# Shaping a minibinder for a LytTR family protein

The target is a LytTR family DNA-binding domain-containing protein.

Target sequence: MGDQSCIYTADQKVISSEPLKYWEKQLDSALFGRVSRQYIVAYQHISDLKHNQLYLAGLKQPIQLPRRQVKAVEAAWLDYLRFYAQPL

Starting binder sequence: SRIAREIRRVQRRIIRLLRREGKERYARRVERAARRASPEERVERSRRLLIEAFLDLIAIRAEPGGRPREKLPASAEVEREYGLLSRLRRELAQ

In silico complex, binder last:
């Protein structure tokens, strides 16, 4: 695949000179996860996971997950929610 | 040296900025990075922590082409510190 990445934010898209494997190593794995060969996502922006599709607030199209990764992604997302989404 | 002092000053400003914005977990990560790292590692980790903490990242997609950009789509204050770290990175490479 390419040696670059496209970073999606709330405001815009930015092309980075770093590949996905760089971001995967640098980002906090409790907050971000590699969910397919093409995508790393922020767990805080996941709105739903259904029918092997991951829905993100701020993206127009869902991300299709490989079937074998769905359980691992769901588990990591639920761990995120357990630690960070609980009321004070 | 001058470069080492500048890196420490930028890191202290980043820590204050992170704490001011309620991002204590990231502030502690910058502090830990300062203890055991070369100047190059300190700069690079600080650059990436700014991206992680202040650029509200939704997703990162593999991209086969395009023109890379070093500038963050973030507030002017965050862009200032990121730019200084990028300059320091270039100076260290010389």
């Amino acid at each position: 695949m390419g040696d670059q990445s496209c970073i999606y934010t709330a405001d815009q898209k930015v092309i980075s000179s770093e590949p996905l494997k760089y971001w995967e190593k640098q980002l906090d794995s409790a907050l971000f996860g590699r969910v397919s060969r093409q995508y790393i996502v922020a767990y805080q922006h996941i709105s739903d996971l259904k029918h092997n599709q991951l829905y993100l607030a701020g993206l127009k199209q869902p991300i299709q997950l490989p079937r074998r990764q769905v359980k691992a992604v769901e588990a990591a997302w639920l761990d995120y929610l357990r630690f960070y989404a609980q009321p004070l | 040296s001058r470069i080492a002092r500048e890196i420490r000053r930028v890191q202290r400003r980043i820590i204050r900025l992170l704490r001011r914005e309620g991002k204590e977990r990231y502030a502690r990560r910058v502090e830990r990075a300062a203890r055991r790292a070369s100047p190059e590692e300190r700069v690079e980790r600080s650059r990436r922590l700014l991206i992680e903490a202040f650029l509200d990242l939704i997703a990162i997609r593999a991209e086969p082409g395009g023109r890379p950009r070093e500038k963050l789509p973030a507030s002017a204050e965050v862009e200032r510190e990121y730019g200084l770290l990028s300059r320091l990175r270039r100076e260290l490479a010389q």

All structures and binding outcomes here are computed predictions, not measurements.

## The binder strand and helix 3

The first design combines D56L, I60W and R61F in the binder, for a predicted loss against the starting sequence. Originally, D56 hydrogen-bonds to target Q44 and H45. On the binder's strand, I60 nestles against target I7, L20 and W23, and R61 hydrogen-bonds to target Y8. The variant has no reliable pose, so we can only infer that tryptophan is too bulky or that the polar contacts matter. The starting sequence remains the template, the best design so far.

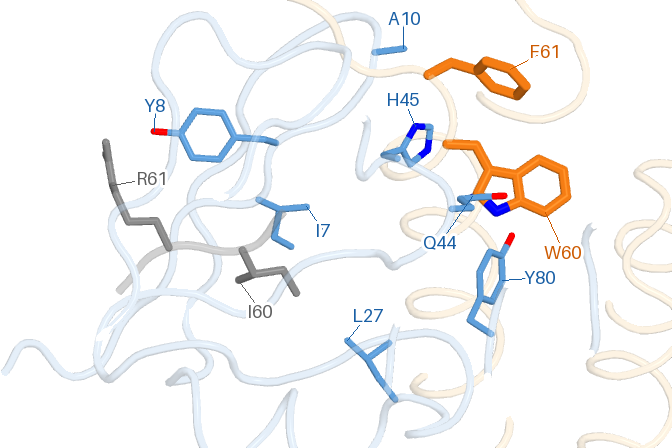
I60W and R61F overlaid on the template's pose near target I7, Y8 and L27, with old side chains gray, new ones orange and target residues blue. Each close-up shows one of several predicted models, with close polar atoms joined by dashes; the text follows the consensus of the predictions, so the two can differ.

R48L, I51Y and A62E come next and bring a predicted gain. On helix 3, L48 keeps arginine's contact with target Q26 and adds W23, while Y51 reaches target I7 as well as W23. On the strand, E62 retains the backbone bond to target Q38 and also touches G2. Better cover of the hydrophobic patch around target W23 may help, though no substitution is isolated. All three enter the template.

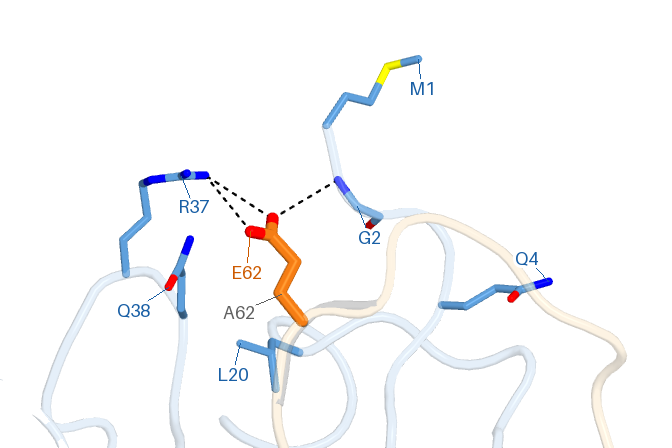
A62E beside target G2, R37 and Q38.

With L48K, A59I and E63N, the result is a large predicted loss. Lysine puts a charge where L48 lies against target W23. Isoleucine enlarges a strand residue facing target V41, and asparagine shortens one that runs along target Q4, S5 and C6. Any of these could hurt, but the modelled complex is too uncertain to say which.

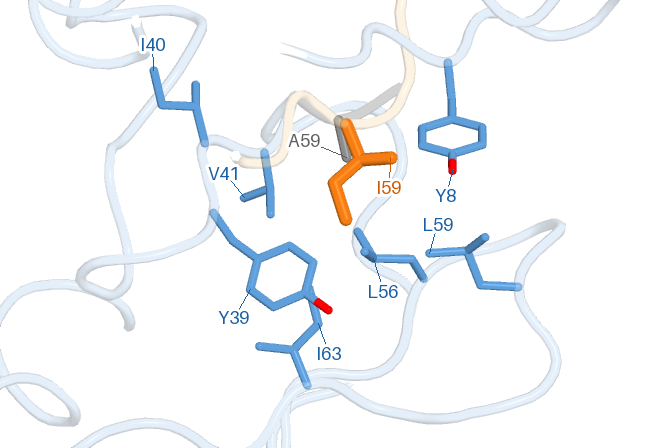
A59I among target Y8, Y39, V41 and L59.

The design carrying R25K, E62R and E63K shows a predicted loss. R25, on helix 2, has no stable contact with the target, whereas E62 and E63 pair their backbones with target Q38 and Q4. Reversing two adjacent charges on the strand seems the likelier cause, although no dependable pose confirms it.

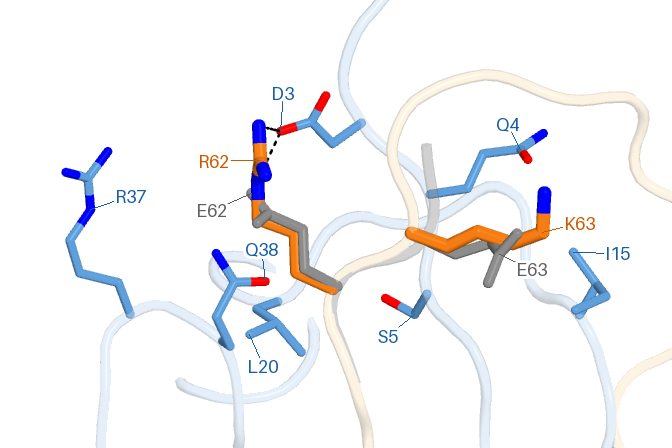
E62R and E63K near target D3, Q4, R37 and Q38.

## The strand, its flanking loops and helix 4

Together, I58L, A59V and E79F produce a large predicted gain. L58 keeps the backbone bonds to target Y8 and A42 while packing less widely than isoleucine. V59 trades alanine's contact with target V41 for target Y8, Y39 and L59. On helix 4, where E79 had no lasting partner, F79 settles against target L31 and F32, plausibly adding a hydrophobic anchor.

The pose also shifts: binder L48 leaves target W23 and Q26, and binder Y51 leaves target I7. Credit therefore belongs to the combination, which becomes the template.

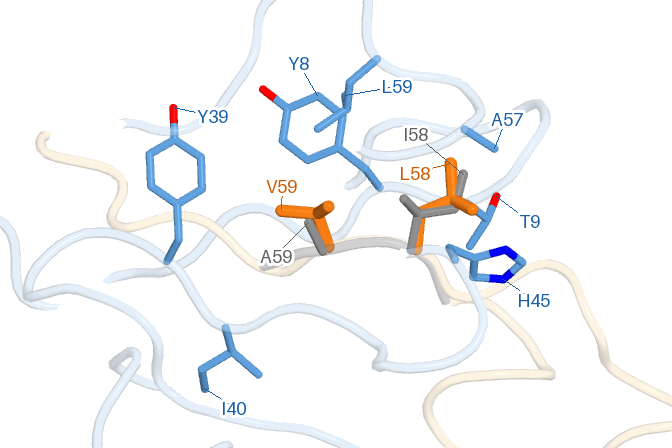
I58L and A59V with target Y8, T9, Y39, H45 and L59.

Pairing I60V with G65S gives a large predicted loss. Valine removes one carbon from the side chain seated against target I7, L20 and W23. Serine replaces a loop glycine that only grazes target Q4 and I15. Looser packing or a less flexible loop could be responsible, but the binder cannot be placed with confidence.

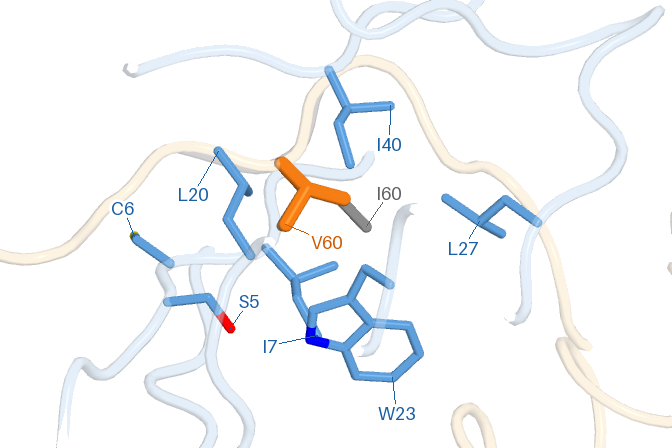
I60V facing target I7, L20 and W23.

G66M and K71R, both in the loop after the strand, lead to a large predicted loss. In the template, the G66 backbone hydrogen-bonds to target Q4, and K71 just brushes target V14. Glycine allows backbone angles that other residues resist, so methionine may distort the turn. Without a trustworthy pose, that remains conjecture.

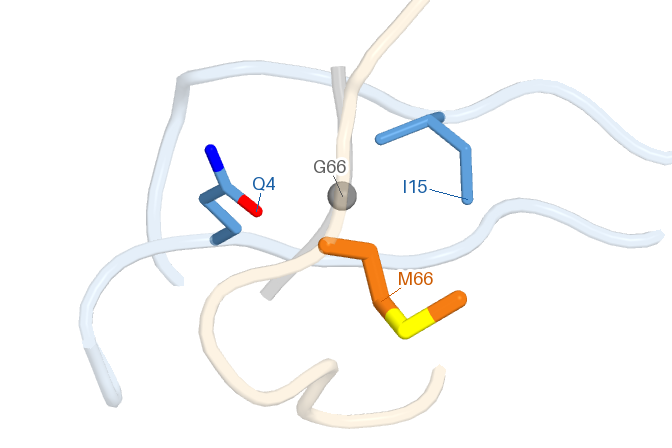
G66M next to target Q4 and I15.

Combining L57M with I60V and G65S yields a large predicted loss. L57, just before the strand, rests on target F32 in the template. Methionine is also hydrophobic, though more flexible, and it does not rescue the other two substitutions: again, no clear binding arrangement emerges.

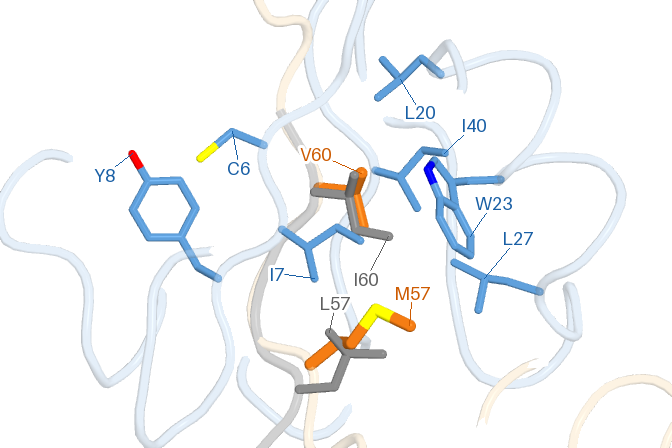
L57M and I60V with target I7, Y8, W23 and L27.

For Y51F, I60V and E63D, the predicted loss is large. Since the pose shift, Y51 sits among target L31, Q44, Y80 and Y84, and E63 also reaches target I15. Each substitution trims an interface side chain, taking a hydroxyl from position 51 and a carbon each from 60 and 63. Conservative changes may add up, though the new contacts cannot be read reliably.

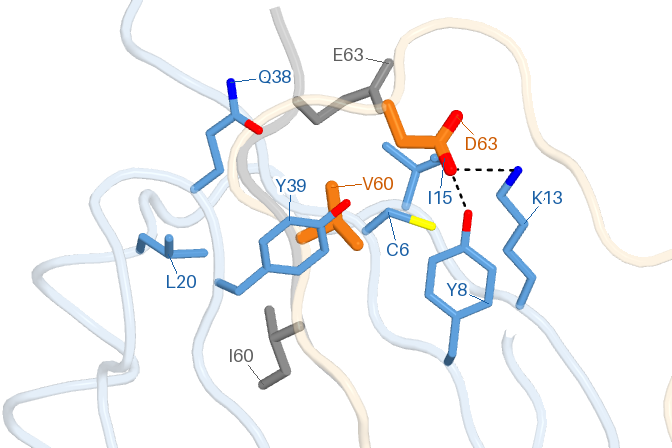
I60V and E63D near target C6, I15 and L20.

E63Q and L84M result in a large predicted loss, with no credible pose. L84, on helix 4, scarcely meets target Q26, while E63 lies along target Q4, S5, C6 and I15. Glutamine has nearly glutamate's shape, so the charge may matter. The contacts show no salt bridge to explain that, however, and L84M could instead disturb the binder's own packing.

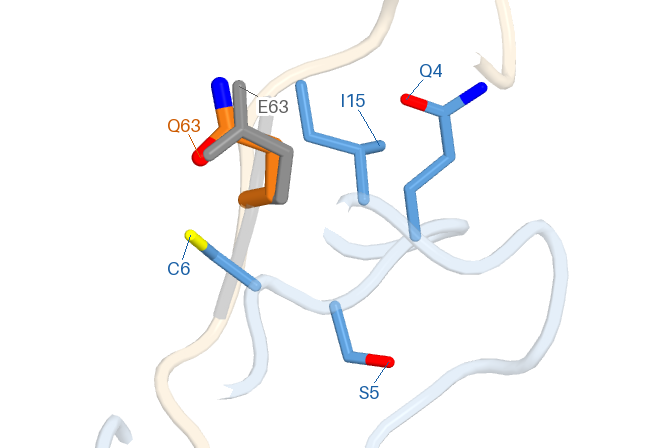
E63Q alongside target Q4, S5, C6 and I15.

The next design, I60T with E62M and F79M, is a large predicted loss. Threonine brings a hydroxyl to the hydrophobic cluster of target I7, L20 and W23. The methionines replace a charge beside target Q38 and the aromatic ring against target L31 and F32. Weakening two hydrophobic anchors at once is a reasonable guess, though the variant's placement is unresolved.

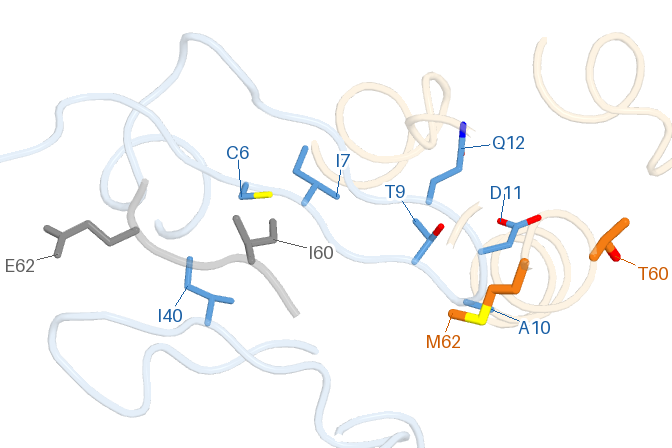
I60T and E62M overlaid on the template's pose, with target C6, I7 and I40.

## The helices and loops around the strand

On helix 4, A76I, Y82F and R87P amount to a predicted loss. I76 extends alanine's contact with target I7 to W23 and L27. However, F82 keeps target L31 but loses D28, and P87 gives up arginine's hydrogen bonds to the backbone of target K25 and Q26. Proline also tends to disrupt helices. These costs appear to outweigh the added packing.

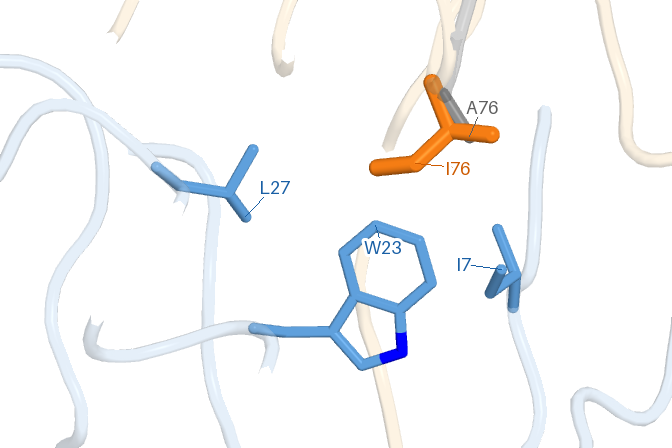
A76I with target I7, W23 and L27.

E44R and L55P deliver a predicted gain. On helix 3, R44 leans on target F83, where glutamate touched target L88. In the following loop, P55 only skims target Q44 and H45, and the backbone hydrogen bond to H45 passes from binder position 55 to D56. Binder Y51 gains a hydrogen bond to the backbone of target L31, and binder L58 takes over from L57 against target F32. Proline may hold the loop in a useful shape, but its effect cannot be separated from arginine's. Both join the template.

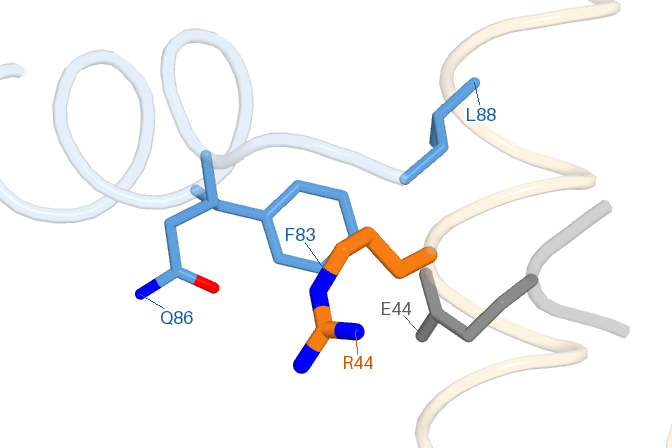
E44R near target F83, Q86 and L88.

Introducing R47K, P64E and P73S causes a large predicted loss. On helix 3, R47 forms a salt bridge with target D28 and lies against L31 and F83; lysine holds none of these despite its like charge. In the loop after the strand, P73 fits against target I7, T9, Q12 and V14, whereas serine hardly reaches V14. E64 adds a hydrogen bond to the backbone of target M1, apparently too little to compensate.

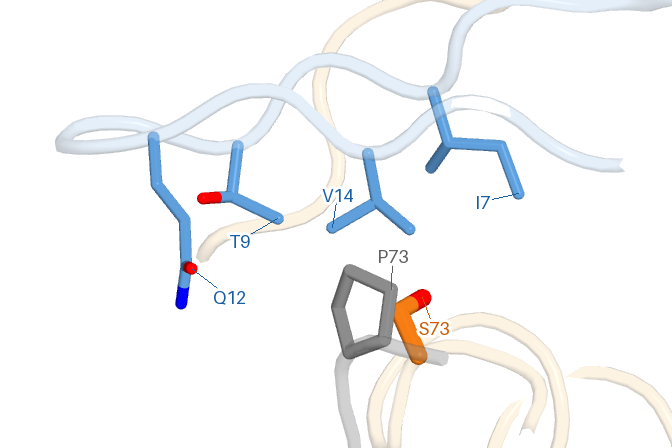
P73S beside target I7, T9, Q12 and V14.

## The strand and its neighbors

L57T, R61W and R80S register a large predicted loss. T57, in the loop, gains a hydrogen bond to the backbone of target A57. W61 keeps the strand's pairing with target C6 and removes a positive charge near target K13, but loses the hydrogen bond to target Y8. On helix 4, S80 bonds to target Q26, abandoning arginine's hold on Y22 and W23. The two arginines may suit these aromatic surfaces because they offer both length for packing and a tip for hydrogen bonding.

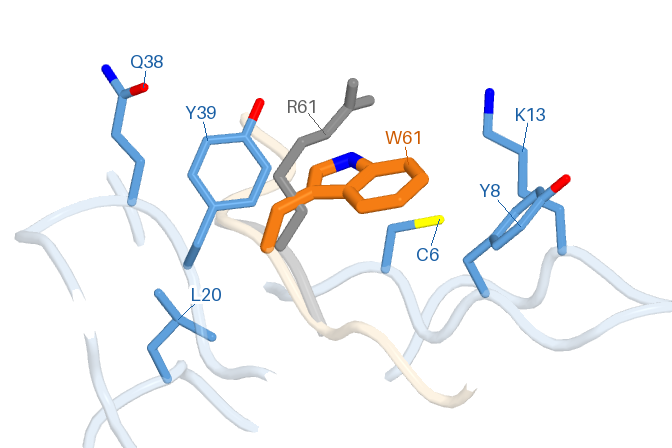
R61W among target C6, Y8, K13 and Y39.

A design with L48S, I60V and E63K comes out as a predicted loss. S48 largely withdraws from target Y84 and L88, which leucine covers. K63 keeps its backbone bond and packing with target Q4 but loses S5, C6 and I15. V60 retains all of isoleucine's partners, so valine can fit here, and the visible damage lies mainly at the other two positions.

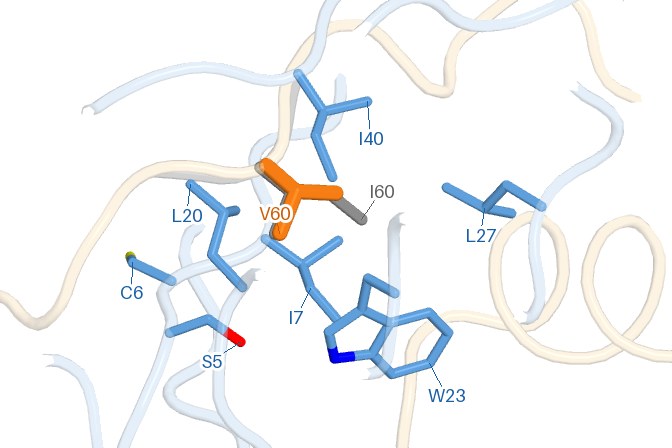
I60V with target I7, L20, W23 and I40.

The loop substitutions P55Q, D56I and P64Y bring a large predicted loss. Q55 remains peripheral, and Y64 touches target G2. I56 bonds to the backbone of target A10, replacing the bond from D56 to target H45. Meanwhile, binder R44 and R47 lose target F83, and Y51 loses its hydrogen bond to target L31. This suggests that the loop before the strand helps position helix 3.

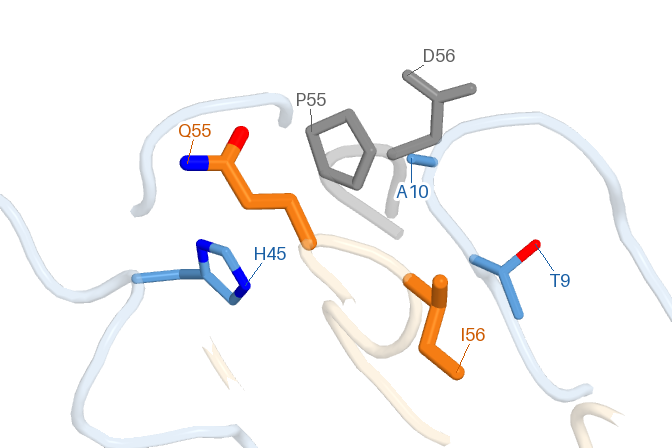
P55Q and D56I near target T9, A10 and H45, with the template overlaid on the new pose.

With R45Y, I60P and S86H comes a large predicted loss. In the template, R45 on helix 3 touches target L88, S86 on helix 4 hydrogen-bonds to target D28, and I60 pairs its backbone with target I40. Proline lacks an amide hydrogen and fits poorly within a strand, making it the leading suspect, although no convincing pose is available to check.

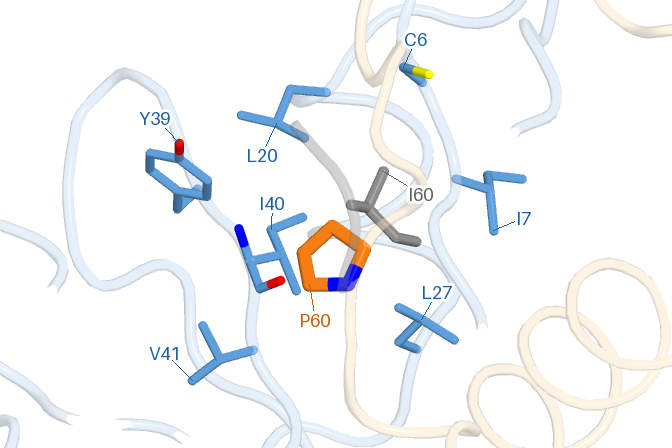
I60P overlaid on the template's pose near target I7, L20 and I40.

## The whole interface

The best design is the template formed by adding E44R and L55P to R48L, I51Y, A62E, I58L, A59V and E79F. It represents a large predicted gain over the start, and its interface is modelled with confidence.

Final binder sequence: SRIAREIRRVQRRIIRLLRREGKERYARRVERAARRASPEERVRRSRLLLYEAFPDLLVIREEPGGRPREKLPASAEVFREYGLLSRLRRELAQ

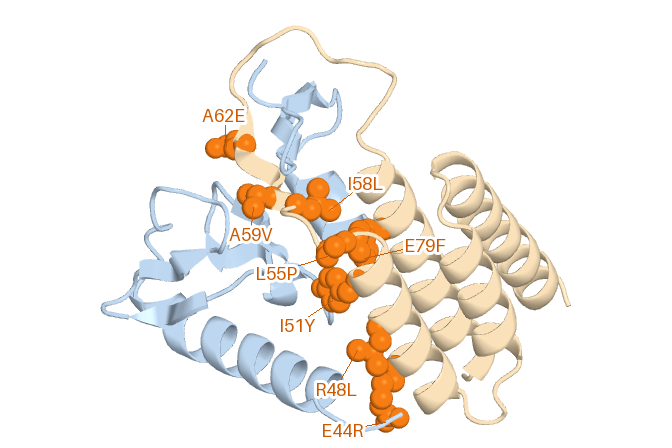
The final complex, with the target pale blue, the binder pale orange and side chains that differ from the start as orange spheres.

## What this target wants from a binder

The predictions favor a binder strand at positions 58 to 63 whose backbone pairs with target Q4, C6 and Y8 on one side and Q38 and I40 on the other. Its preferred side chains begin with moderate hydrophobic ones: L58 against target F32, V59 against target Y39, and I60 against target I7, L20 and W23. Long polar residues follow, with R61 hydrogen-bonding to target Y8 and glutamates at 62 and 63.

Around the strand, the favored design places aromatic Y51 and F79 against target L31, and L48 against target Y84 and L88. Arginines at 44, 47, 80 and 87 reach target F83, D28, Y22 and Q26, respectively. Its loops have proline at 55, a second proline at 73 that packs into the target, and glycines at 65 and 66.

The predictions disfavor designs that put proline in the strand or at 87, make position 60 bulky or polar, replace E63, or trim side chains that pack or hydrogen-bond. Even conservative swaps appear in large predicted losses. Because substitutions always come in groups, these preferences are firmer for the combinations than for any single residue.